# Shaping a nanobody against a ribonuclease P protein

The starting design is a 118-residue nanobody that rests its three binding loops, CDR1 to CDR3, against the protein component of ribonuclease P from Marinilabiliaceae.

Target: MHQSGFTFGKSEKLCRRKIIDQLFGKGNSFLAFPLKVQFLFTELPEDVPAQVMFSVSKRRFKRAVKRNLLKRRMREAFRLNKHQLHECAQSKSLQMAIAFIYIGDSILDYHTIEKGMKKALIKLTDEMKKNDTIQSRD

Starting nanobody: QVQLQESGGGLVQPGGSLRLSCAASGSTSSIYRMGWYRQVPGKERELVATISSSGRTQFADSARGRFTISRGNAKNTVYLQMNNLKPEDTAVYYCWSLAGGSPAKQTWGQGTQVTVSS

Predicted structure:
Amino acid sequence: MHQSGFTFGKSEKLCRRKIIDQLFGKGNSFLAFPLKVQFLFTELPEDVPAQVMFSVSKRRFKRAVKRNLLKRRMREAFRLNKHQLHECAQSKSLQMAIAFIYIGDSILDYHTIEKGMKKALIKLTDEMKKNDTIQSRD
Amino acid sequence: QVQLQESGGGLVQPGGSLRLSCAASGSTSSIYRMGWYRQVPGKERELVATISSSGRTQFADSARGRFTISRGNAKNTVYLQMNNLKPEDTAVYYCWSLAGGSPAKQTWGQGTQVTVSS
């Protein structure tokens, strides 16, 4: 199934508790300021290359309006820039769960968040290229 | 790690059928997709068919309609039923598995020869 273009639909939302638990339990992470990116390659319940969640700490940003603003900016940055990640995942028959976690100390503007998102997506694409086959080593 | 054991290859006449089997052993709990690739000497391996742990299938255009893929009861075994075989299906067929993780990990079997000739 192709999920190309600039939409971000319900099937791309990471909301299954089992997968979220696996993502944080055995996934890996990296930083692309202002984002921390947690990721795990795993089967998803939908036929999409990725399911994504966006997280902003209630402890750091106590007002919901601020958290929702940051989530909207992260979601929009992902929506507009996801297509190369999706193409790479489809060509490799990979699916992944991703959490984008905001780690900035203040409400950063869209361009700053988008720069971080673009770096994150490049690093995620690099992670897809890391395949290690052990079968031929005795 | 994961080890893959293929069986079922051989020589068959055009129009014939073969069934390939592959059993995965070892650290199989994170495998979420298994399947088959094939390789003709001098060319890259190409997808034939895959099946996910939830039963979703993927087929190369050349295999669609002629081949079927299924899992065994324990889900660590996959079968490729190849019908109406043609000389161009002659190749080494490799079992393949994809385990989840960060990064994901592929494992390949040692291959089984399928030869279609009159």

Numbering runs sequentially along each chain and follows no antibody scheme. All structures and binding outcomes here are computed, and none is measured.

The binder's CDR1 and CDR2 gather around Glu43 in a target loop. CDR3 lies along the target strand carrying Phe39 and Phe41 and reaches target Asn131. Each mutant is compared with the baseline, the best design up to that point.

## Mutant 1

What comes of changing binder tyrosine 32 to valine and serine 54 to phenylalanine? Tyr32 in CDR1 rests on target Thr42 and Glu43, while Ser54 in CDR2 hydrogen-bonds to Glu43.

The pair is expected to help and becomes the baseline. Val32 still touches Glu43, and Phe54 covers target Glu43, Leu44 and Pro45. The binder shifts, trading serine hydrogen bonds for a salt bridge from its Arg33 to Glu43. Aromatic packing and charge pairing may suit this loop better than hydroxyls do.

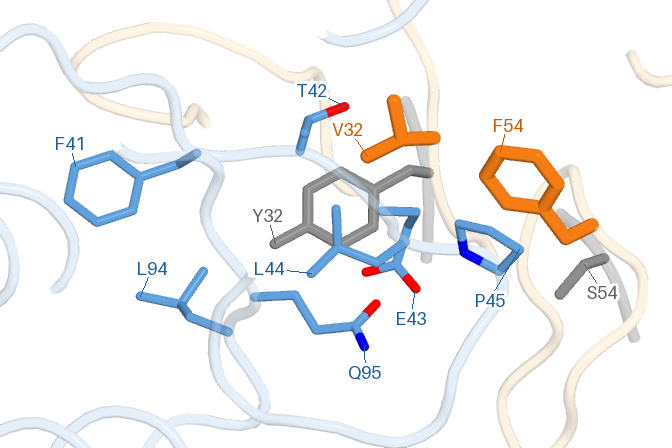
Tyrosine 32 to valine and serine 54 to phenylalanine beside target Glu43, Leu44 and Pro45, with old side chains gray, new ones orange and target residues blue. These views use one predicted model apiece and draw its polar contacts as dashes; some don't hold up in repeat predictions, and the text doesn't count them.

## Mutant 2

How does the binder take valine 32 to arginine with arginine 33 to histidine? Both original residues touch target Glu43, Arg33 through a salt bridge.

This is expected to hurt badly, leaving no reliable binding arrangement. Histidine is shorter and mostly uncharged, and an arginine one position over may be unable to take up the bridge.

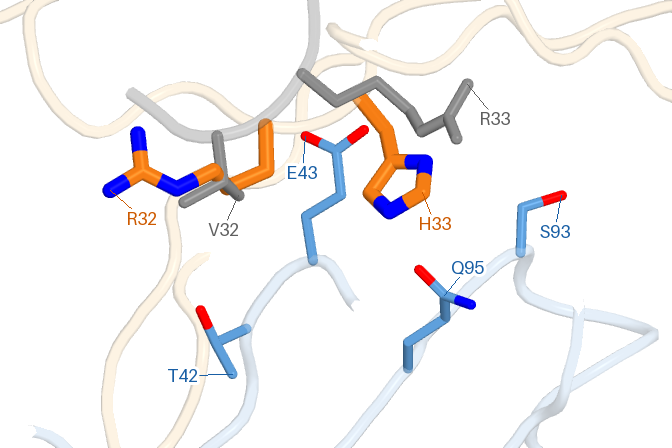
Valine 32 to arginine and arginine 33 to histidine near target Thr42 and Glu43.

## Mutant 3

What about glycine 100 to tyrosine and serine 102 to alanine in CDR3? Gly100 only grazes target Phe41. Ser102 touches target Asn28 and Phe39 and hydrogen-bonds to the latter's backbone.

Together they are expected to help greatly, and both are kept. Tyr100 spreads across target Gln22, Lys26, Leu40 and Thr42, while Ala102 stays against Phe39 without the hydrogen bond. The ring probably buries surface that glycine left uncovered, though either change could contribute.

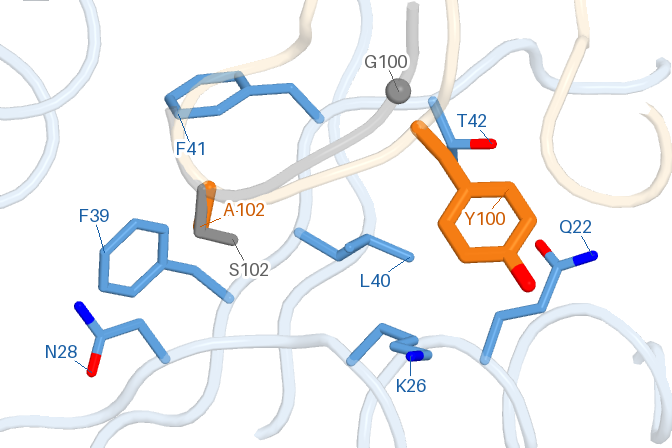
Glycine 100 to tyrosine and serine 102 to alanine among target Gln22, Lys26, Phe39, Leu40 and Thr42.

## Mutant 4

What follows from glycine 101 to leucine and proline 103 to serine? Binder Gly101 makes a backbone-to-backbone hydrogen bond with target Phe41, and Pro103 leans on target Asn131.

The changes are expected to hurt severely, and the binder's placement becomes uncertain. A side chain at 101 may obstruct the close backbone approach, while losing proline may loosen the loop.

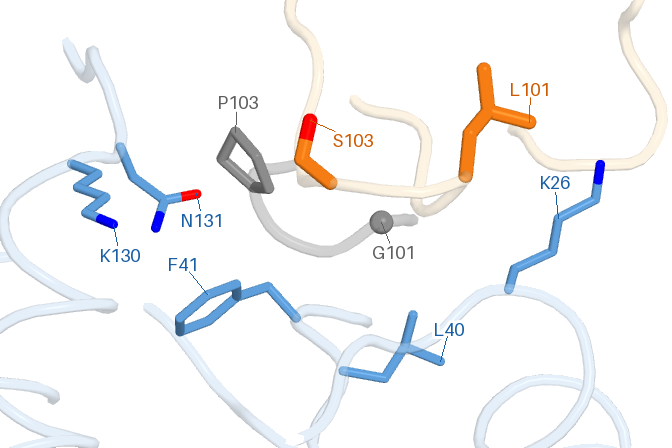
Glycine 101 to leucine and proline 103 to serine, overlaid on the baseline pose near target Phe41 and Asn131.

## Mutant 5

How do alanine 104 to methionine and glutamine 106 to aspartate fare? In CDR3, the Ala104 backbone hydrogen-bonds to target Asn131, and Gln106 to the backbone of target Asp132.

They are expected to help, giving a new baseline. Met104 keeps the backbone bond and adds packing on target Phe41 and Thr42. Asp106 rests on target Thr133 and bonds to the Ile134 backbone, while binder Trp96 and Leu98 gain contacts with target Gln135 and Thr133. A firmer hold on the target's tail, alongside methionine's greasy reach, may explain the gain.

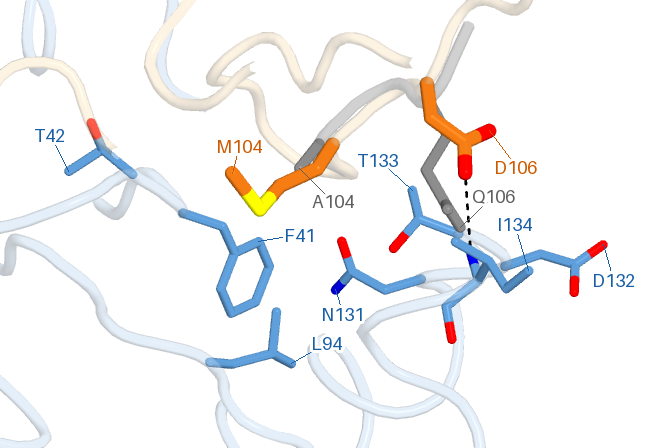
Alanine 104 to methionine and glutamine 106 to aspartate near target Phe41, Thr42, Thr133 and Ile134.

## Mutant 6

What happens with valine 32 to isoleucine and aspartate 106 to threonine? Binder Val32 touches target Glu43, and Asp106 holds target Thr133 and Ile134.

This mutant is expected to hurt considerably. Ile32 adds contact with target Thr42, but Thr106 finds no lasting partner. Binder Tyr37 and Trp96 also lose Ile134, and Leu98 loses Thr133, suggesting that aspartate helps anchor the tail.

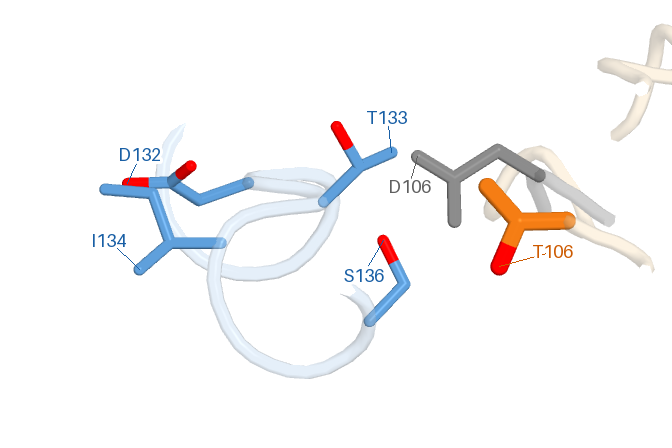
Aspartate 106 to threonine beside target Thr133 and Ile134.

## Mutant 7

Where do arginine 56 to serine and glycine 101 to alanine lead? Binder Arg56 in CDR2 forms a salt bridge with target Glu43 and hydrogen bonds with Gln95 and the Leu44 and Pro45 backbone. Gly101 pairs with target Phe41.

Expect them to hurt greatly, with no dependable model of the complex. Serine lacks arginine's reach and charge, and even a methyl group may crowd position 101.

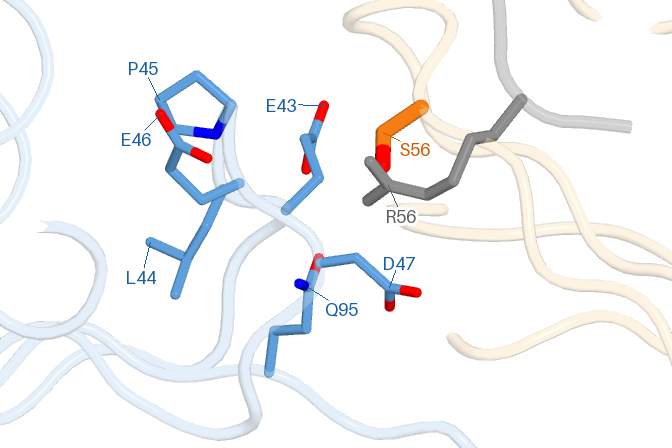
Arginine 56 to serine near target Glu43, Leu44, Pro45 and Gln95.

## Mutant 8

What of arginine 56 to glutamate with lysine 105 to serine? Binder Arg56 pairs with target Glu43, whereas Lys105 in CDR3 only brushes target Thr133.

These are expected to hurt sharply, and no clear pose emerges. The charge reversal is the likelier cause, since it would set one carboxylate against another.

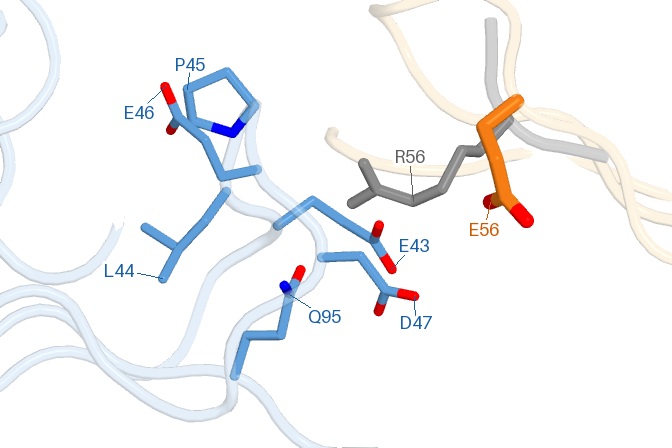
Arginine 56 to glutamate, overlaid on the baseline pose near target Glu43 and Asp47.

## Mutant 9

How does the binder respond to tyrosine 100 to tryptophan and proline 103 to alanine? Tyr100 covers target Gln22, Lys26, Leu40 and Thr42, and Pro103 meets target Lys130 and Asn131.

The combination is expected to hurt heavily, leaving the docking unresolved. Tryptophan may fit tyrosine's site poorly, or alanine may leave CDR3 too flexible.

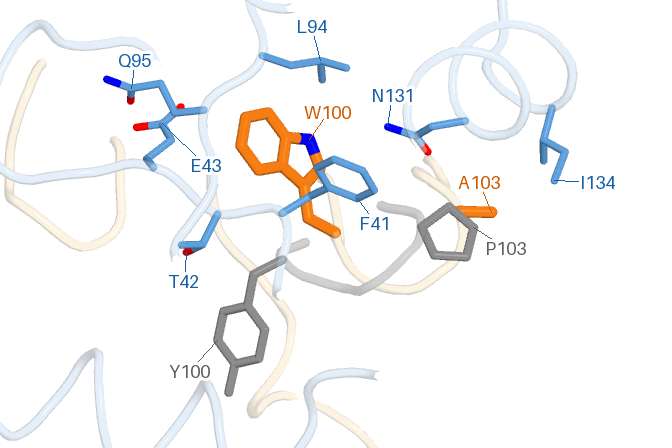
Tyrosine 100 to tryptophan and proline 103 to alanine near target Phe41, Thr42 and Asn131.

## Mutant 10

What results from glutamine 58 to arginine and proline 103 to tyrosine? Binder Gln58 in CDR2 skims target Gln135, and Pro103 sits against target Lys130 and Asn131.

Again the pair is expected to hurt a great deal. Arg58 makes only glancing contacts, Tyr103 hardly reaches proline's former partners, and binder Ala102 leaves target Phe39. Proline may matter more for loop shape than for bulk.

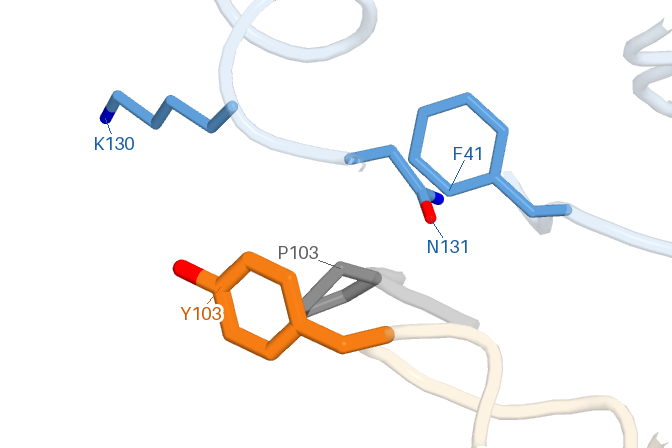
Proline 103 to tyrosine beside target Lys130 and Asn131.

## Mutant 11

What do leucine 98 to valine and alanine 102 to leucine do? In CDR3, Leu98 touches target Thr133 and Ala102 touches target Phe39.

They are expected to hurt badly, and the binder has no trustworthy position. Valine may fall short of Thr133, or leucine may overfill a site that accepts serine and alanine.

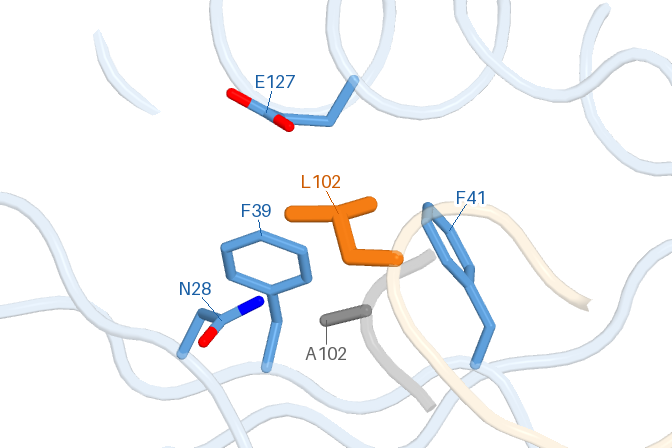
Alanine 102 to leucine near target Asn28, Phe39 and Phe41.

## Mutant 12

How about phenylalanine 54 to leucine with glycine 101 to isoleucine? Binder Phe54 lies over target Glu43, Leu44 and Pro45, and Gly101 bonds to the target Phe41 backbone.

This is expected to hurt severely, with the pose left in doubt. Leucine lacks the flat ring, and isoleucine, like the other replacements at 101, may block the backbone pairing.

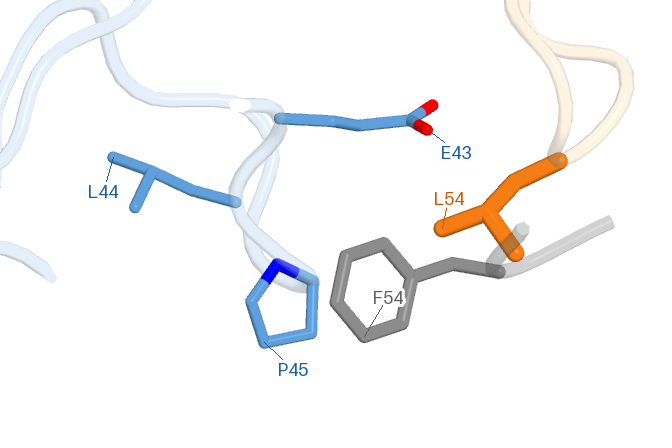
Phenylalanine 54 to leucine beside target Glu43, Leu44 and Pro45.

## Mutant 13

And arginine 33 to phenylalanine with phenylalanine 54 to leucine? Binder Arg33 bridges to target Glu43, which Phe54 also covers.

These too are expected to hurt greatly, and the model settles on no convincing arrangement. Losing a charge partner and a ring together probably weakens the grip on this loop.

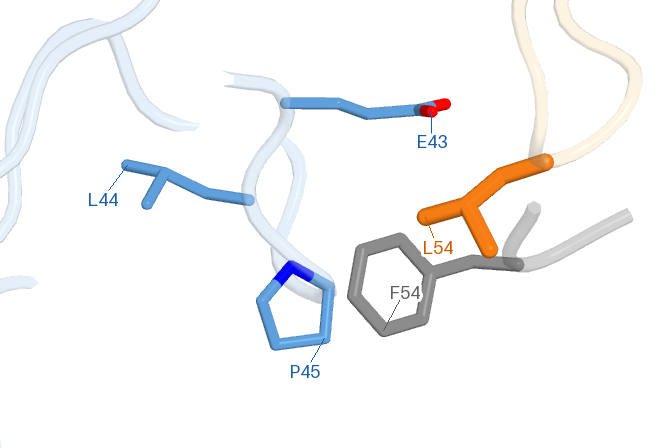
Phenylalanine 54 to leucine next to target Glu43, Leu44 and Pro45.

## Mutant 14

What is the effect of arginine 33 to asparagine and tyrosine 100 to phenylalanine? Binder Arg33 pairs with target Glu43, and Tyr100 lies between target Gln22, Lys26, Leu40 and Thr42.

The mutant is expected to hurt substantially and cannot be placed reliably. Neutral asparagine cannot form the salt bridge. Whether tyrosine's hydroxyl also matters remains open.

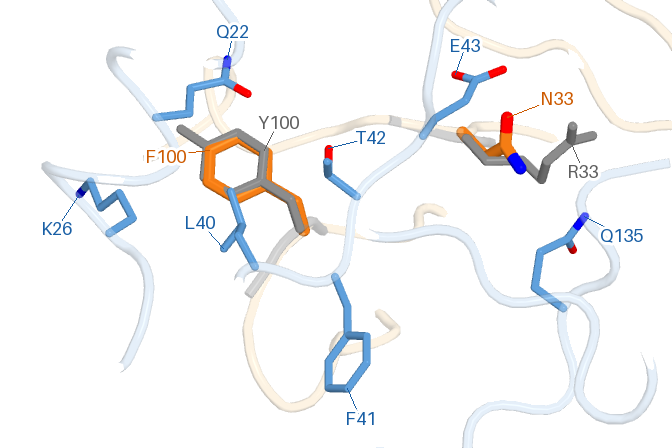
Arginine 33 to asparagine and tyrosine 100 to phenylalanine near target Gln22, Lys26 and Glu43.

## Mutant 15

What if arginine 33 goes to proline and arginine 56 to serine? Both binder arginines form salt bridges with target Glu43.

Expect this to hurt severely, with no credible pose. Glu43 would lose both positive partners, and proline may also distort CDR1.

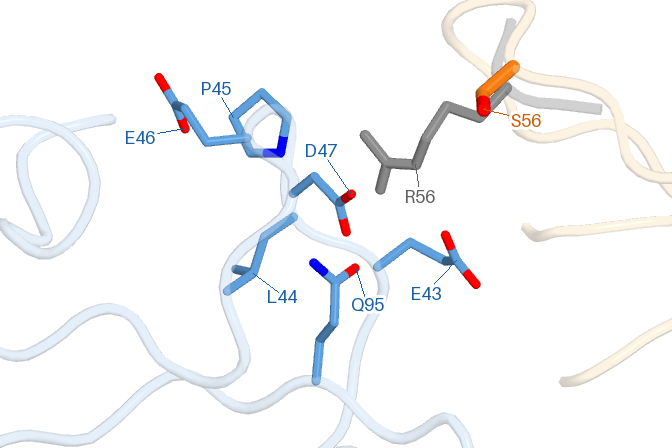
Arginine 56 to serine, overlaid on the baseline pose near target Glu43, Leu44 and Pro45.

## Mutant 16

How do serine 52 to lysine and glutamine 58 to tyrosine play out in CDR2? Ser52 rests on target Glu43, and Gln58 grazes target Gln135.

They are expected to hurt considerably. Lys52 touches Glu43 without a salt bridge, and Tyr58 only skims target Arg137 and Asp138. Binder Arg56 loses its bridge, and Tyr37 and Trp96 lose target Ile134. Lysine may crowd a glutamate that already has two partners.

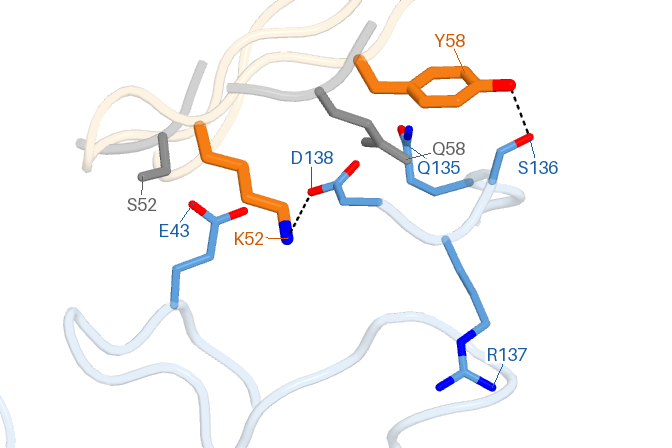
Serine 52 to lysine and glutamine 58 to tyrosine near target Glu43, Arg137 and Asp138.

## The resulting design

The best design is mutant 5, carrying binder Val32, Phe54, Tyr100, Ala102, Met104 and Asp106. Its interface is modelled with confidence, and it is predicted to bind far better than the start.

Final nanobody: QVQLQESGGGLVQPGGSLRLSCAASGSTSSIVRMGWYRQVPGKERELVATISSFGRTQFADSARGRFTISRGNAKNTVYLQMNNLKPEDTAVYYCWSLAYGAPMKDTWGQGTQVTVSS

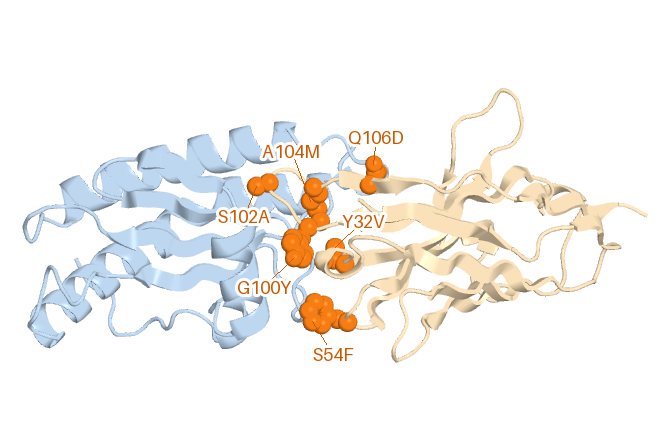
The whole final complex, with the target pale blue, the binder pale orange and side chains that differ from the start as orange spheres.

## What this target wants

Every mutant carries two changes, so preferences at single positions are inferences.

Around target Glu43, the predictions favor arginines at binder positions 33 and 56, compact residues at 32 and 52, and phenylalanine at 54 over target Leu44 and Pro45. Along the target's Phe39 to Phe41 strand, they favor tyrosine at 100, glycine at 101 for backbone pairing, a small side chain at 102 and methionine at 104, with proline at 103 shaping the loop. At the target's tail, they favor aspartate at 106 and leucine at 98, with binder Tyr37, Trp96 and Trp108 packed around target Ile134.

They argue against removing or reversing either arginine's charge, crowding Glu43, adding a side chain at 101, replacing Pro103 or giving up the hold on the tail.